Interviewer: What is the target, and where does the antibody meet it?

Designer: It is a bacterial C4-type zinc ribbon domain-containing protein, possibly just one domain of it. The site is a mostly helical stretch of its surface. Every structure and outcome here is computed, so experiments might tell a different story.

Interviewer: The target sequence is: MKSLTEKLLVLQDIEIKLKEIRSEDYLKAGFTINEEKLLEIESYKQKLESEIPPNYLRKFKALFNKYSRAVASVYENTCTNCFSKLPTGIKKPLENELIFCNVCGMILYFP

The starting antibody Fv is: VH: QVQLQQSGPELVRPGVSVKISCKGSGYTFISYQMHWVKQSHAESLEWIGVILPLPKWINYNQKFKDKATMTVDISSSTAYLELARLTSEDSAIYYCARLEKETYSLLYWGQGTLVTVSS VL: DIVMTQTPKFLLVSAGDKVTITCKASQSVGDFLTWYQQKPGQSPKLLIYYASNRFTGVPDRFTGSGYGTDFTFTISTVQAEDLAVYFCQQIFSYPWTFGGGTKVEIK

HC and LC mark the antibody's heavy and light chains, each numbered sequentially. How does the starting design sit?

Designer: The HC loops cover the target from Leu39 to Glu51, with HC Tyr104 reaching target Pro54. The LC meets target Pro54, Asn55 and Arg58. This design is our initial running best.

Interviewer: What happens with HC p.Tyr104Leu, in CDR-H3?

Designer: It comes out far behind in the prediction. The tyrosine rests against target Pro54, and with leucine the antibody cannot be placed reliably. Aromatic faces stack well on proline rings, which a branched aliphatic side chain probably cannot reproduce.

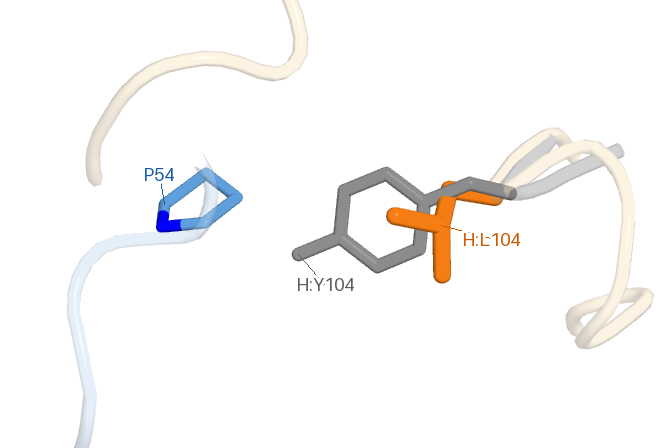
HC p.Tyr104Leu is overlaid on the earlier pose beside target Pro54, with the old side chain gray, the new one orange and target residues blue. In every panel, a dashed line is a polar contact in that particular model; some don't hold up in repeat predictions, and the text doesn't count them.

Interviewer: And LC p.Gly30Phe, in CDR-L1?

Designer: That replacement is predicted to be damaging. The glycine has no consistent contact with the target, and the variant's binding position is uncertain, so the contacts do not explain the loss.

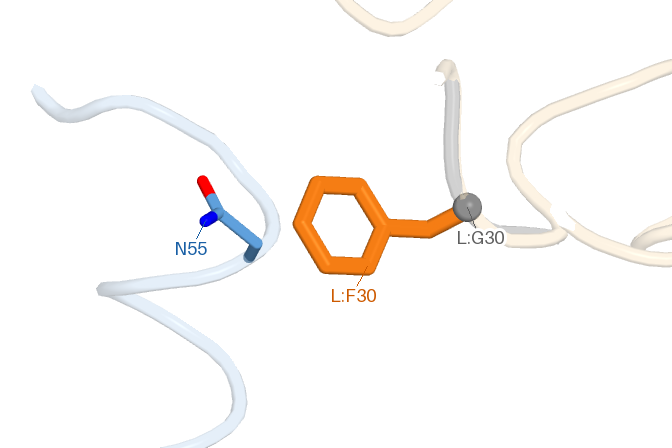
LC p.Gly30Phe is overlaid on the earlier pose near target Asn55.

Interviewer: How does HC p.Trp57Tyr fare in CDR-H2?

Designer: It is expected to reduce affinity sharply. The tryptophan lies across target Lys47, Ser50 and Glu51, whereas the tyrosine variant has no dependable arrangement. Aromatic character alone seems insufficient: the broader indole may be needed to span this helical surface.

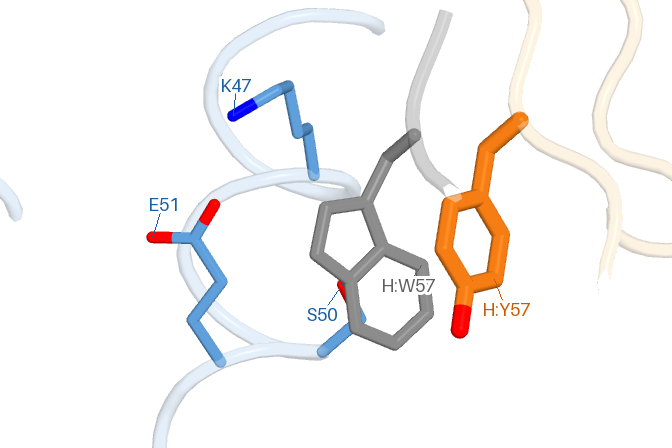
HC p.Trp57Tyr is shown with target Lys47, Ser50 and Glu51.

Interviewer: What about HC p.Lys101Pro, in CDR-H3?

Designer: This step comes out behind in the prediction. The lysine only grazes target Gln46, yet with proline the complex becomes uncertain. Proline restricts the backbone and lacks an amide hydrogen, so the cost may lie in the loop's shape.

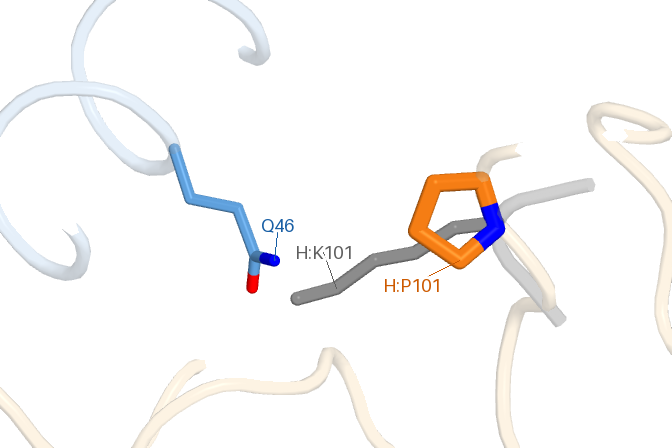
HC p.Lys101Pro is shown with target Gln46.

Interviewer: What does LC p.Asp31Asn do in CDR-L1?

Designer: It is predicted to be very damaging. The aspartate forms a salt bridge with target Arg58, and no convincing fit emerges for the variant. Asparagine keeps roughly the same shape without the charge, which suggests that the charge is what counts.

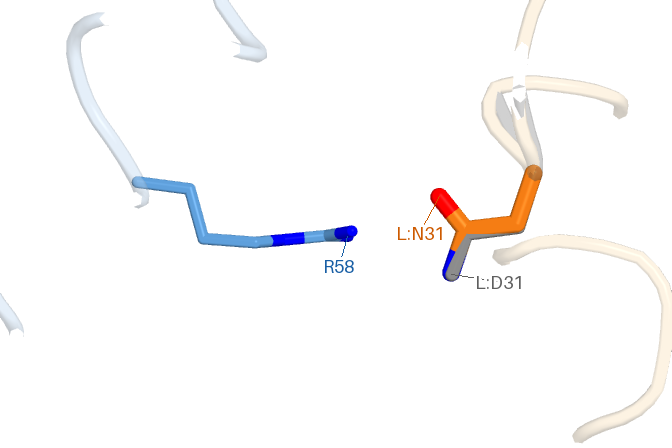
LC p.Asp31Asn is overlaid on the earlier pose beside target Arg58.

Interviewer: And HC p.Leu54Ile, in CDR-H2?

Designer: It is predicted to be tolerated, about level with the running best. Either side chain just brushes target Ser43, so different branching probably matters little. Elsewhere HC Lys101 gains a hydrogen bond to target Gln46, without a net benefit. The leucine stays.

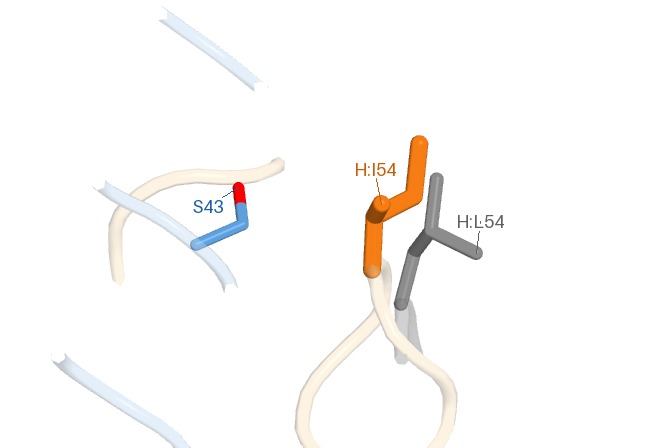
HC p.Leu54Ile is shown with target Ser43.

Interviewer: How does HC p.Tyr104His compare?

Designer: It falls behind the running best in the prediction. Where tyrosine covers target Pro54, histidine leaves the binding geometry unresolved. The setback is milder than with leucine, perhaps because a smaller, more polar aromatic ring partly substitutes for tyrosine's.

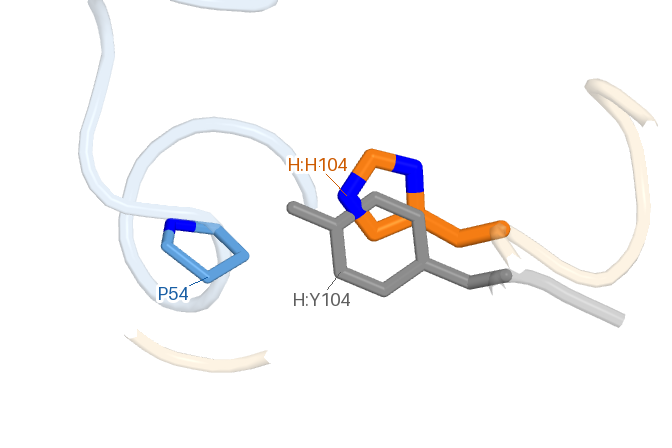
HC p.Tyr104His is shown with target Pro54.

Interviewer: What comes of HC p.Pro55Lys, in CDR-H2?

Designer: A large reduction in affinity is expected. The proline nestles against target Ser43, Tyr44 and Lys47, while the variant has no trustworthy placement. Lysine may sacrifice both that compact fit and the loop's rigidity, and it brings a positive charge near target Lys47.

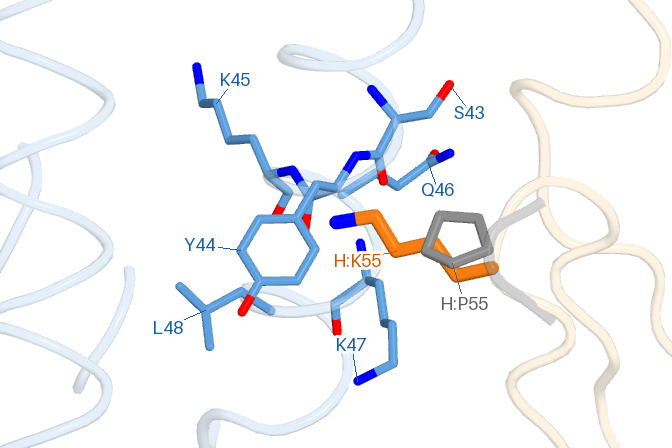
HC p.Pro55Lys is overlaid on the earlier pose beside target Ser43 through Leu48.

Interviewer: And the opposite charge, HC p.Pro55Asp?

Designer: That also comes out far behind in the prediction. The proline's fit against the helix again gives way to an uncertain complex. Since both charges fare badly, repulsion alone is a poor explanation, and losing proline's shape or nonpolar ring is likelier. The starting design remains the running best.

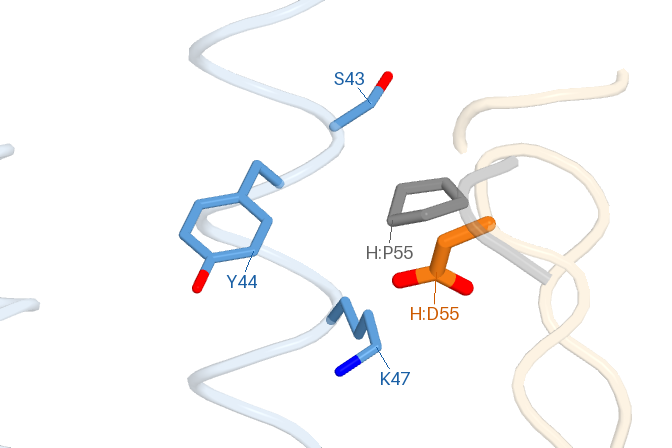
HC p.Pro55Asp is overlaid on the earlier pose beside target Ser43, Tyr44 and Lys47.

Interviewer: What happens with LC p.Phe32Asp, in CDR-L1?

Designer: It comes out far ahead in the prediction and becomes the running best. The phenylalanine leans on target Pro54, Asn55 and Arg58. Aspartate keeps contact with Pro54 and Asn55, hydrogen-bonds to the Asn55 backbone and forms a salt bridge with Arg58. A carboxylate probably suits this spot because it can pair with both a backbone amide and a positive side chain.

Elsewhere, HC Trp57 gains a hydrogen bond to target Glu51, HC Lys101 gains one to target Gln46, and LC Tyr50 settles against target Pro54.

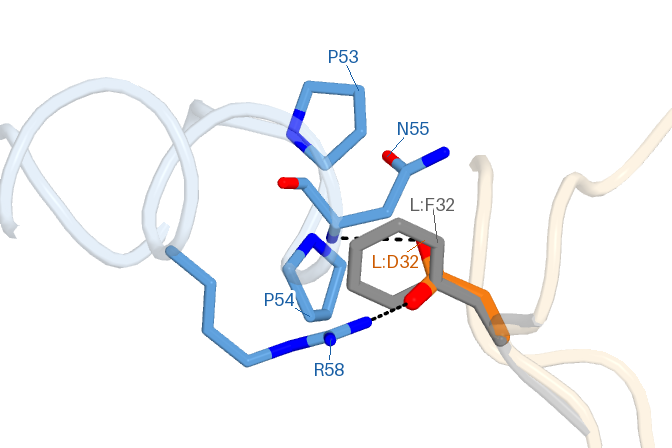
LC p.Phe32Asp is shown with target Pro53, Pro54, Asn55 and Arg58, with the old binder overlaid on the new pose.

Interviewer: With LC Asp32 carried forward, what does LC p.Gly30Arg do?

Designer: It is predicted to be severely damaging. The glycine now lightly touches target Asn55, but the arginine variant cannot be positioned with confidence. A positive charge might compete with target Arg58 for the neighbouring LC aspartates.

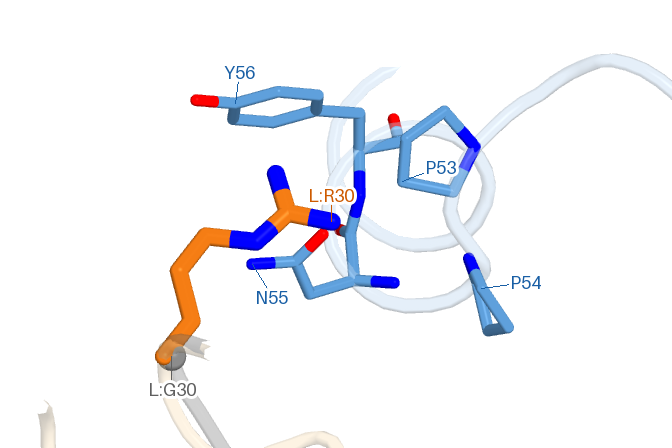
LC p.Gly30Arg is overlaid on the earlier pose beside target Pro53, Pro54, Asn55 and Tyr56.

Interviewer: And LC p.Gly30Phe on this background?

Designer: Here it is expected to enhance affinity, and it joins the running best. In place of glycine's faint contact, the ring lies against target Asn55 and Tyr56. LC Asp31 gains a hydrogen bond to target Asn55, and the HC Ile30 backbone gains one to target Gln46. In exchange, HC Lys101 loses its bond to Gln46, LC Tyr50 leaves target Pro54, and LC Phe92 leaves target Asn55.

The same replacement is predicted to be damaging in the starting design, and the backgrounds differ only at LC position 32. Aspartate there may seat the loop so that the new ring can reach a useful surface.

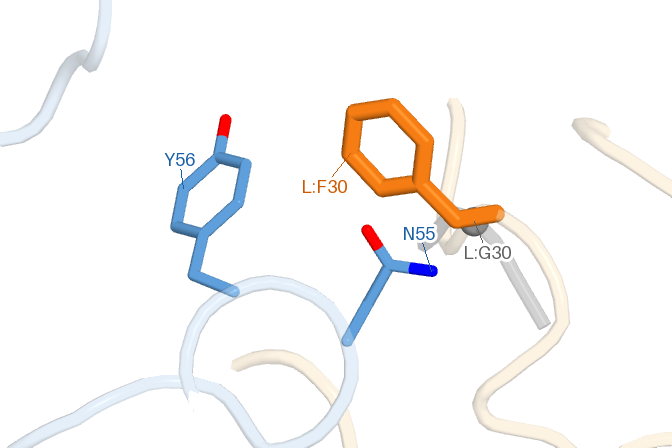
LC p.Gly30Phe is shown with target Asn55 and Tyr56.

Interviewer: From there, how does LC p.Phe30Ser fare?

Designer: The prediction puts it far behind, so phenylalanine stays. Serine still touches target Asn55 but loses Tyr56, and a hydrogen bond from the HC Leu54 backbone to target Gln46 disappears too. This suggests that reaching Tyr56 is much of the ring's value.

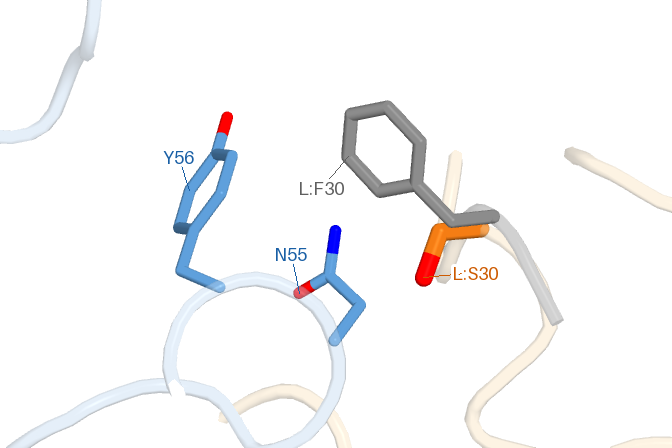
LC p.Phe30Ser is shown with target Asn55 and Tyr56.

Interviewer: What about HC p.Leu52Asn, in CDR-H2?

Designer: Affinity is expected to drop steeply. The leucine sits against target Gln46 and Lys47, and asparagine yields no reliable complex. Those target side chains have polar tips but hydrocarbon stems, which probably favor a nonpolar neighbour.

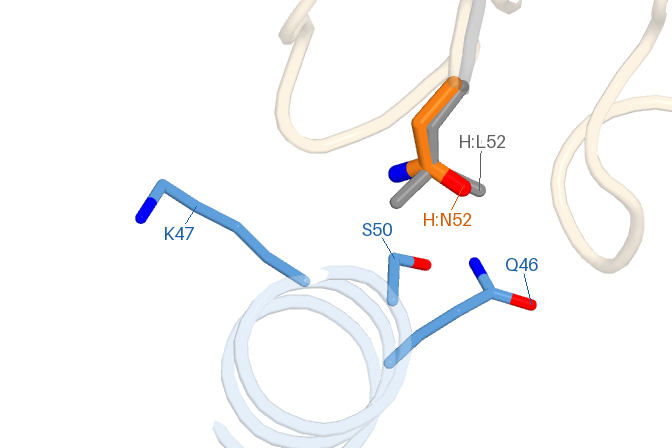
HC p.Leu52Asn is overlaid on the earlier pose beside target Gln46, Lys47 and Ser50.

Interviewer: And LC p.Asp32Leu?

Designer: This step is predicted to be highly damaging, and the aspartate is kept. The variant's placement is unclear, but leucine can supply neither the salt bridge to target Arg58 nor the side-chain hydrogen bond to the target Asn55 backbone. With phenylalanine also trailing aspartate, the position appears to reward polar pairing over hydrophobic bulk.

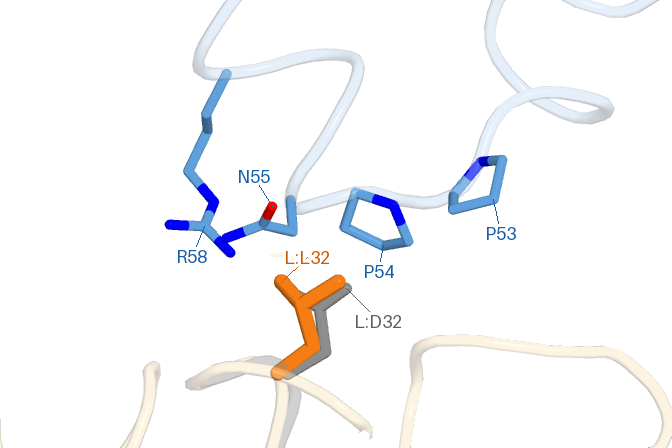
LC p.Asp32Leu is overlaid on the earlier pose beside target Pro53, Pro54, Asn55 and Arg58.

Interviewer: Which design is best overall?

Designer: The one carrying LC p.Gly30Phe/p.Phe32Asp. It comes out far ahead of the start in the prediction, with a confidently modelled interface. Its sequence is: VH: QVQLQQSGPELVRPGVSVKISCKGSGYTFISYQMHWVKQSHAESLEWIGVILPLPKWINYNQKFKDKATMTVDISSSTAYLELARLTSEDSAIYYCARLEKETYSLLYWGQGTLVTVSS VL: DIVMTQTPKFLLVSAGDKVTITCKASQSVFDDLTWYQQKPGQSPKLLIYYASNRFTGVPDRFTGSGYGTDFTFTISTVQAEDLAVYFCQQIFSYPWTFGGGTKVEIK

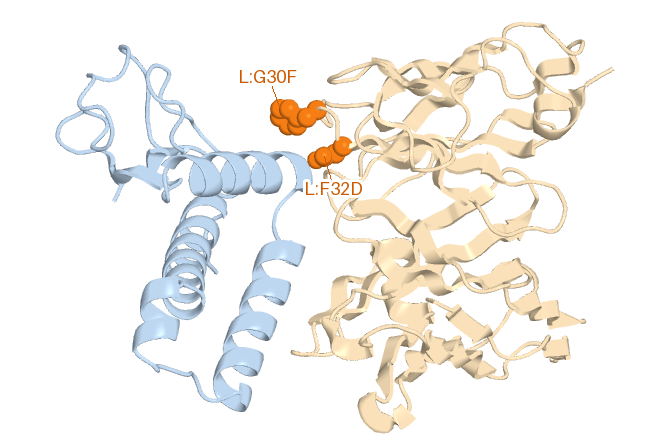
The whole final complex shows the target in pale blue, the binder in pale orange and the side chains of LC p.Gly30Phe/p.Phe32Asp as orange spheres.

Interviewer: So what does this target want from a binder?

Designer: The predictions favor negative charge at LC Asp31 and Asp32, facing target Arg58. Once LC Asp32 is present, they favor an aromatic LC Phe30 against target Asn55 and Tyr56.

On the HC, they favor nonpolar Leu52 against target Gln46 and Lys47, compact Pro55 against target Ser43 and Lys47, broad Trp57 across target Lys47, Ser50 and Glu51, and Tyr104 on target Pro54. The modelled interface also has hydrogen bonds from HC Gln33 and LC Tyr94 to target Ser50, although no step tests them.

They disfavor neutral replacements for those LC aspartates, arginine or serine at LC position 30, smaller side chains at HC positions 57 and 104, asparagine at HC position 52, either charge at HC position 55, and proline at HC position 101.